The target was a 3'-5' exonuclease from unclassified Bacteroidota.

Target sequence: MNNSYQSKITKEEIAELPLTKFNEEIIVIDNKKKLEAIIADLKKERILGFDTETRPAFKKGRTNKVALLQLSSEHKAYLFRLNKIGLPDSLKEILSDDKTLKIGIAIRDDIKILQKLNKFEANSFVELQQFVKQFNIENNGMKKLAGIVLKSKISKAQQLSNWENETLTEAQLNYAATDAWICYKIYKKLSAI

Starting minibinder sequence: GDEAERQRREFEAVALGYFQEYAATSDPDMREWIIEQLEINVEALGKRNVADLEVYIRRVAAQ

Backbone model:
């Protein structure tokens, strides 16, 4: 790939782009019954998009416990409801596995909030905000990166929804899956793989 | 549906909380962070901008 990416994109340019969302298999894990089989499948993946969701707090620096961990491949999004299952040892093994890349945006805070549930050593995380700089991309927010790299816009309307609801809505599931999957797609596109 | 209505009221409560925190602080970094959150609420509630959202939230809070 030659150096064809815009360095910056405006809100007006993003508004003209087609909306994209993850529309394949979403697997919600809200109990431990099938966890080992799910972890075994995840360990086959070499690259996973990564994100977390937390119920909103009103003061900067104050956070609620993490409620959702999203790990996404090209065709599957795994949504772990951490407010229901915590961070099991077998799941944190994925986060510590140096053979699997976890791709995200602003991941330092995500890793810290996960570590409050269960301590682990974070390995093979890729921060897209830094990774994109080698492609002369200066913007670093998810909406802008999706616009620049994928020529697509995404909705952030569900970001401040209640991630601790007993049942997540279809809109919440699509949003959370999309955020992790977008990180995967951006990395794959930039890496030409 | 009533699930959509419940979520709308949740978004309204979140936006009201951020406007209240904005009014309660004089810290410019905190105010800037709150505006960033309110921009997300703008999209969540289908408003054009933070100013329109504030008018809407004041009306809802007065009920």
């Amino acid at each position: 790939m030659n150096n064809s990416y815009q360095s910056k994109i405006t809100k007006e340019e993003i508004a003209e782009l087609p909306l994209t969302k993850f529309n394949e298999e979403i697997i919600v894990i809200d109990n431990k019954k099938k966890l080992e089989a799910i972890i075994a499948d995840l360990k086959k993946e070499r690259i996973l998009g990564f994100d977390t969701e937390t119920r909103p707090a009103f003061k900067k620096g104050r956070t609620n416990k993490v409620a959702l961990l999203q790990l996404s491949s090209e065709h599957k999004a795994y949504l772990f409801r951490l407010n229901k299952i915590g961070l099991p040892d077998s799941l944190k093994e994925i986060l510590s596995d140096d053979k699997t890349l976890k791709i995200g945006i602003a991941i330092r805070d995500d890793i810290k909030i996960l570590q409050k549930l269960n301590k682990f050593e974070a390995n093979s995380f890729v921060e897209l905000q830094q990774f994109v700089k080698q492609f002369n991309i200066e913007n670093n927010g998810m909406k802008k990166l999706a616009g620049i790299v994928l020529k697509s816009k995404i909705s952030k309307a569900q970001q401040l929804s209640n991630w601790e609801n007993e049942t997540l809505t279809e809109a919440q599931l699509n949003y959370a899956a999309t955020d992790a999957w977008i990180c995967y797609k951006i990395y794959k596109k930039l890496s030409a793989i | 549906g009533d699930e959509a209505e419940r979520q709308r009221r949740e978004f309204e409560a979140v936006a009201l909380g951020y406007f209240q925190e904005y009014a309660a602080t004089s810290d410019p970094d905190m105010r800037e962070w709150i505006i960033e959150q309110l921009e997300i609420n703008v999209e969540a509630l289908g408003k054009r901008n933070v100013a329109d959202l504030e008018v809407y939230i004041r009306r809802v809070a007065a009920q």

All structures and binding outcomes here were predicted by computer, not measured.

Q to M at binder position 37 was worth a look, because it improved predicted binding to the target. On helix 2, Q37 had only grazed the target's L160, whereas M37 packed against it. A flexible, nonpolar side chain probably suited the leucine better than a polar amide did. The substitution was carried forward.

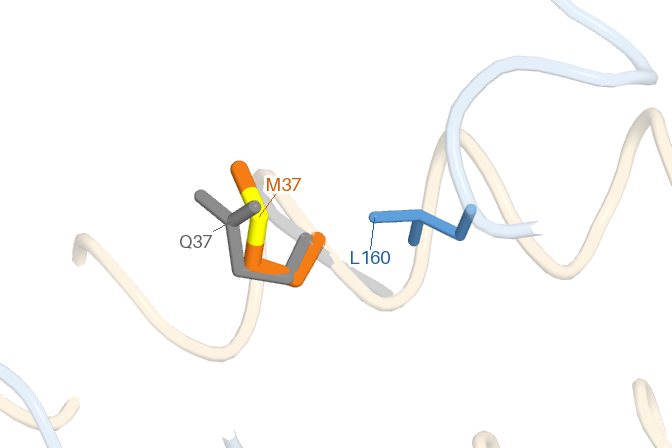
Q to M at position 37 beside target L160, with the old side chain in gray, the new one in orange and the target in blue. Here and below, any dashes link polar atoms that lie close in one sampled model; the text follows the consensus of the predictions, so the two can differ.

Predicted binding for Q to N at position 7: likely worse than that of the best design so far. Q7, on helix 1, had hydrogen-bonded to target Q158, while N7 merely brushed target N165 and T169. One carbon shorter, the amide apparently fell short of its partner. Elsewhere, binder E10 gained packing with target N162, but binder M30 and W33 lost theirs with target K59 and F58, respectively. Q7 stayed.

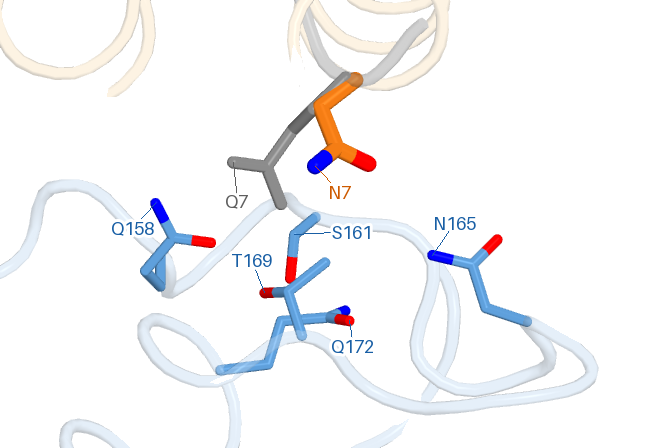
Q to N at position 7, with target Q158, N165 and T169 among the residues shown.

Note on D to Y at position 29: it weakened predicted affinity for the target. D29, on helix 2, had lightly touched target K60, and the tyrosine found no lasting contact. Removing a negative charge near a lysine may have mattered, but so faint a contact explained little. D29 was retained.

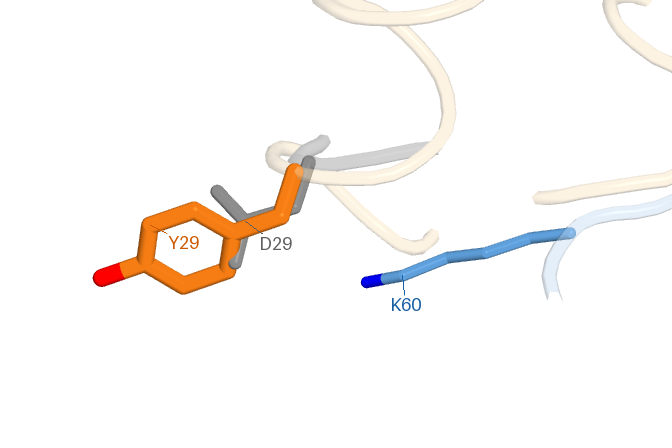
D to Y at position 29, shown with target K60.

The mutant with Y to I at position 18 was dropped, as it was predicted to bind worse. From helix 1, Y18 had hydrogen-bonded to the backbone of target A57 and packed against target F58. Isoleucine, shorter and lacking both ring and hydroxyl, only skimmed target F58 and L160, and binder M30 lost its packing with target K59. Hydrophobicity alone seemed insufficient here.

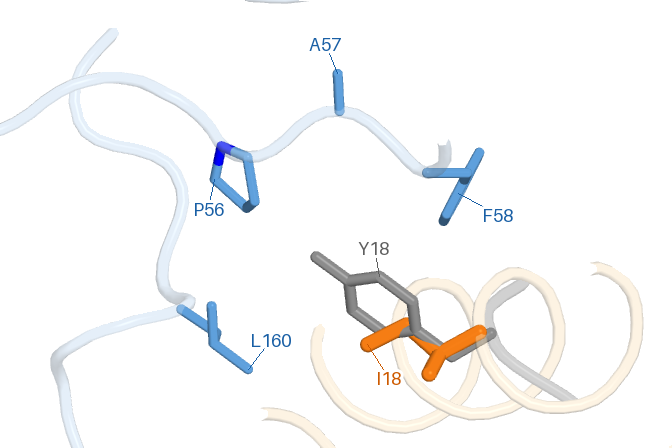
Y to I at position 18, with target P56, A57, F58 and L160.

M to E at position 30 merited a look, because it strengthened modelled binding. Like the methionine, E30 lay against target K59 and K60 from helix 2, and it added a hydrogen bond to the K60 backbone. That bond, along with a negative charge beside two lysines, plausibly accounted for the gain. E30 joined M37 in the best design so far.

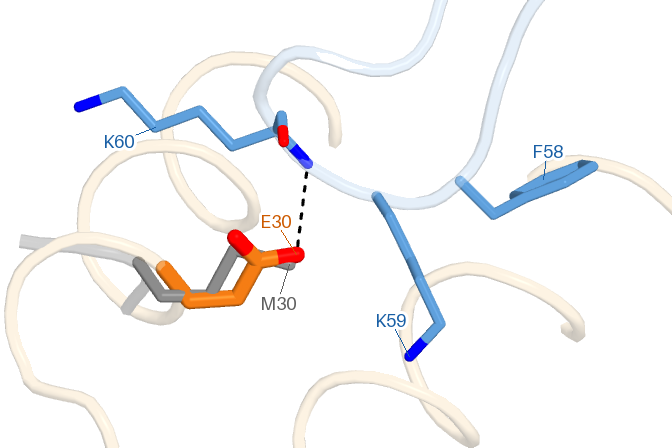
M to E at position 30, with target F58, K59 and K60.

Expected binding for E to A at position 21: likely better than that of the best design so far. E21, on helix 1, had packed against target F58 and K59 and formed a salt bridge with the lysine. A21 kept only a glancing contact with F58. The contacts did not explain the gain, though a smaller side chain may have eased crowding against this target loop. A21 was adopted.

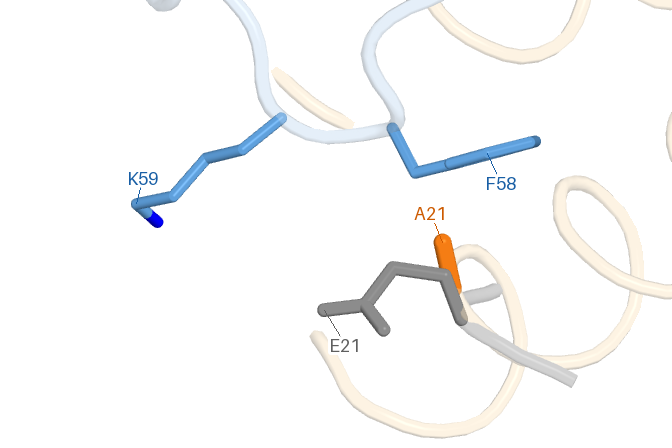
E to A at position 21, with target F58 and K59.

Note on E to F at position 43: it lowered computed affinity. On helix 2, E43 had hydrogen-bonded to target S155 and the backbone of target K156, while packing against both and the neighbouring A157. Phenylalanine kept only the A157 packing, and binder Y18 lost its packing with target L160. The ring's inability to replace those hydrogen bonds was the likely cost, and E43 stayed.

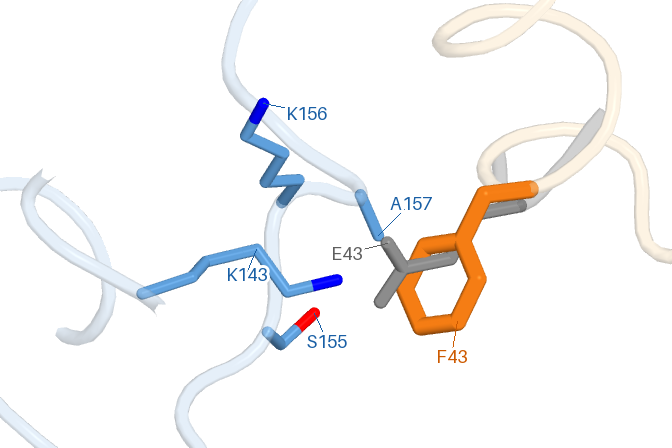
E to F at position 43, with target K143, S155, K156 and A157.

The mutant with S to D at position 26 brought neither gain nor loss in predicted binding. This residue sat in the loop between binder helices 1 and 2, where neither side chain made steady contact with the target. The added charge presumably had no partner within reach, and S26 was left in place.

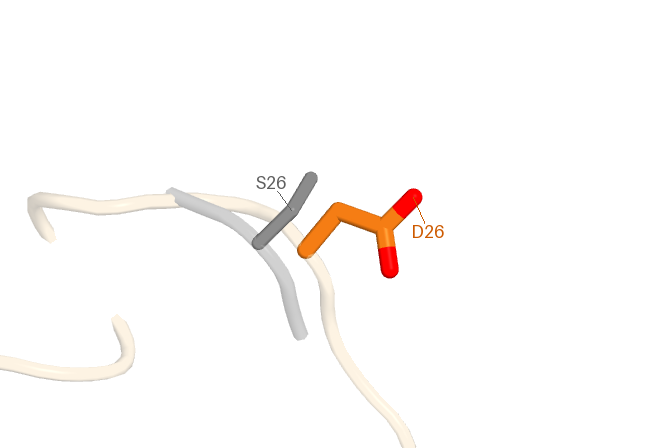
S to D at position 26, with no target residue near enough to be drawn.

M to K at position 37 deserved a look, because it left predicted binding about where it was. K37 packed against target L160 as methionine had, although binder Y18 lost its packing with that leucine. Lysine's long hydrocarbon stem could probably stand in for methionine in a way the original glutamine could not. With nothing gained, M37 remained.

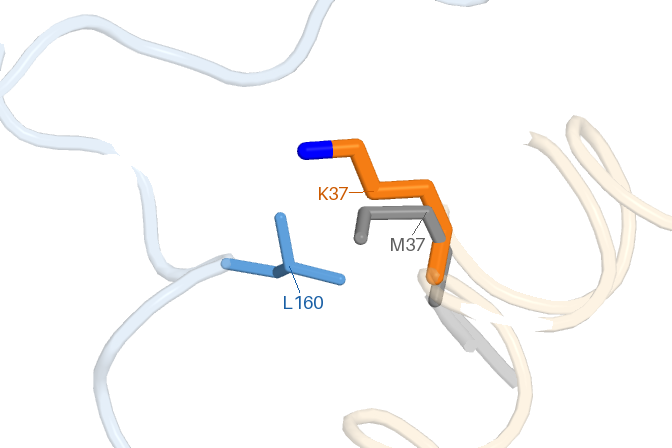
M to K at position 37, beside target L160.

Modelled binding for W to Y at position 33: likely far worse than that of the best design so far. From helix 2, W33 had lain across target F58, K59 and K60, but Y33 held no stable contact at all. Binder Y18 also lost packing with target A57 and L160, and binder E30 lost its bond to the target K60 backbone. The broad indole appeared to seat this whole loop in a way the smaller ring could not. W33 was kept.

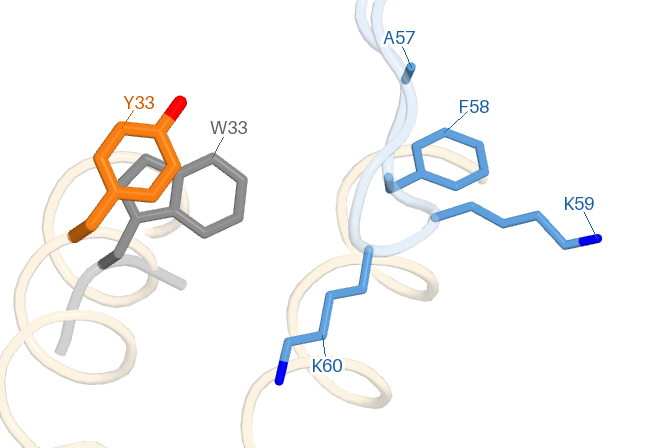
W to Y at position 33, with target A57, F58, K59 and K60.

Note on E to M at position 30: it sharply weakened predicted affinity. This restored the starting residue, now in a design carrying A21. M30 packed against target K59 and K60 but could not keep the hydrogen bond to the K60 backbone, and binder Y18 no longer packed against target L160. Tested in both directions, the position seemed to reward glutamate's polar interactions over packing alone. E30 stayed.

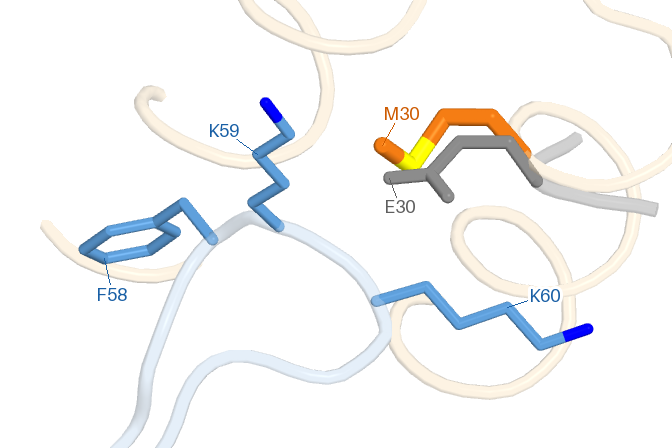
E to M at position 30, with target F58, K59 and K60.

The mutant with A to Y at position 44 was discarded, with much poorer predicted binding. On helix 2, both residues packed against target A157, so the large ring gained no new partner, while neighbouring binder E43 lost its packing with target K156. The helix probably approached the target too closely here to accommodate the bulk.

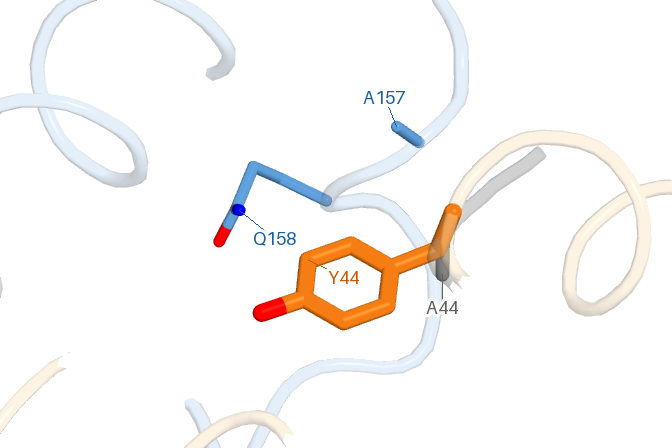
A to Y at position 44, with target A157 and Q158.

G to F at position 17 was worth a look, because it severely impaired modelled binding. G17, on helix 1, had scarcely met target F58. F17 packed against it, as now did binder A13, and binder V14 gained packing with target L160. However, binder Y18 lost both its hydrogen bond and its packing with target A57, and binder F11 lost its packing with target Q158. The new ring seemed to displace contacts more valuable than those it made, and G17 was retained.

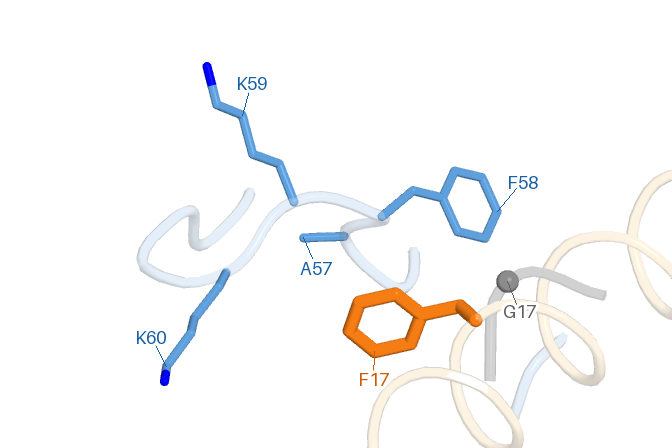
G to F at position 17, with target A57, F58, K59 and K60.

Predicted binding for D to S at position 29: likely equal to that of the best design so far. Serine hydrogen-bonded to target K60, which aspartate had only grazed. The bond may have offset the lost charge, something tyrosine had not managed, or this position may simply have tolerated small polar residues better than a bulky ring. D29 stayed.

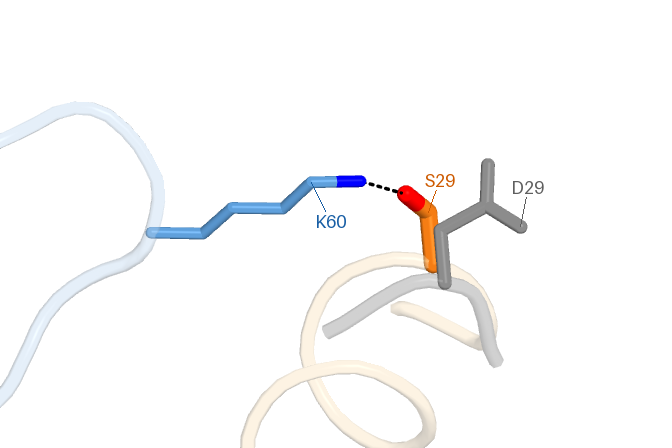
D to S at position 29, shown with target K60.

Note on N to L at position 41: it improved expected affinity for the target. N41 had made only marginal contact with target L160, whereas L41 packed against it, one turn along helix 2 from binder M37. As at that position, replacing an amide with a nonpolar side chain probably covered the target's leucine better. L41 was carried forward.

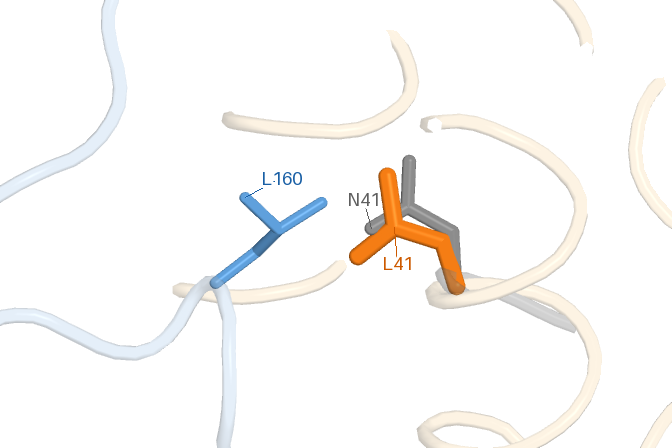
N to L at position 41, beside target L160.

The mutant with P to E at position 28 showed no real gain or loss in computed binding. Near the start of helix 2, neither proline nor glutamate engaged the target consistently, which probably explained the indifference. P28 was kept.

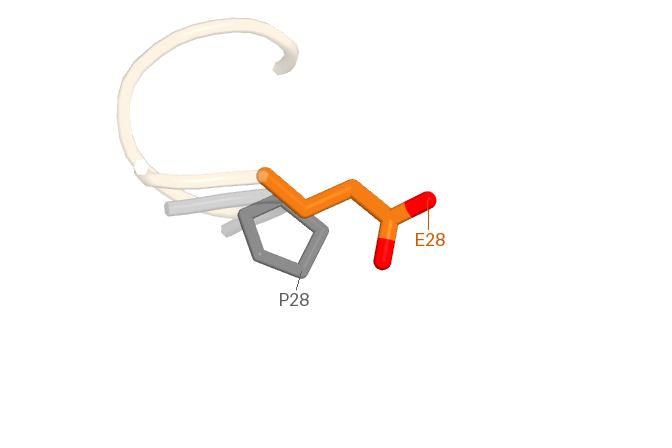
P to E at position 28, with no target residue close enough to show.

The best design overall combined four substitutions: E to A at position 21, M to E at position 30, Q to M at position 37 and N to L at position 41. It was predicted to bind far better than the starting design, and its interface was modelled with confidence.

Final sequence: GDEAERQRREFEAVALGYFQAYAATSDPDEREWIIEMLEILVEALGKRNVADLEVYIRRVAAQ

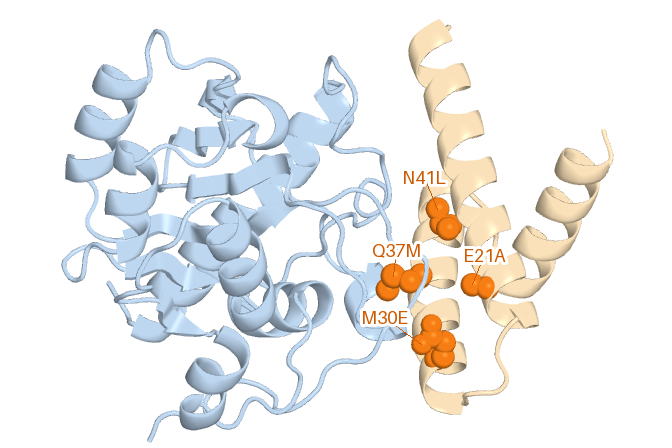
The whole final complex, with the target in pale blue, the binder in pale orange and the side chains that differ from the start as orange spheres.

Taken together, the predictions favored a binder that gripped two target loop segments, P56 to K60 and S155 to S161. Against the first, they favored the broad ring of binder W33, a tyrosine at position 18 bonding to the target A57 backbone, and a glutamate at position 30 bonding to the target K60 backbone. Against the second, they favored nonpolar packing on target L160 from binder positions 37 and 41, and a glutamate at position 43, which in the final model bonded to target S155 and K156 and formed a salt bridge with target K143. Binder position 7 appeared to need glutamine's reach to target Q158. Binder F11, V14 and I40 supplied further hydrophobic packing but were never varied.

The predictions also favored small residues at binder positions 17, 21 and 44. The things to avoid were bulky rings at 17, 29, 43 and 44, and smaller replacements for Q7, Y18 or W33, while added negative charge at 26 or 28, away from the target, made no appreciable difference to predicted binding.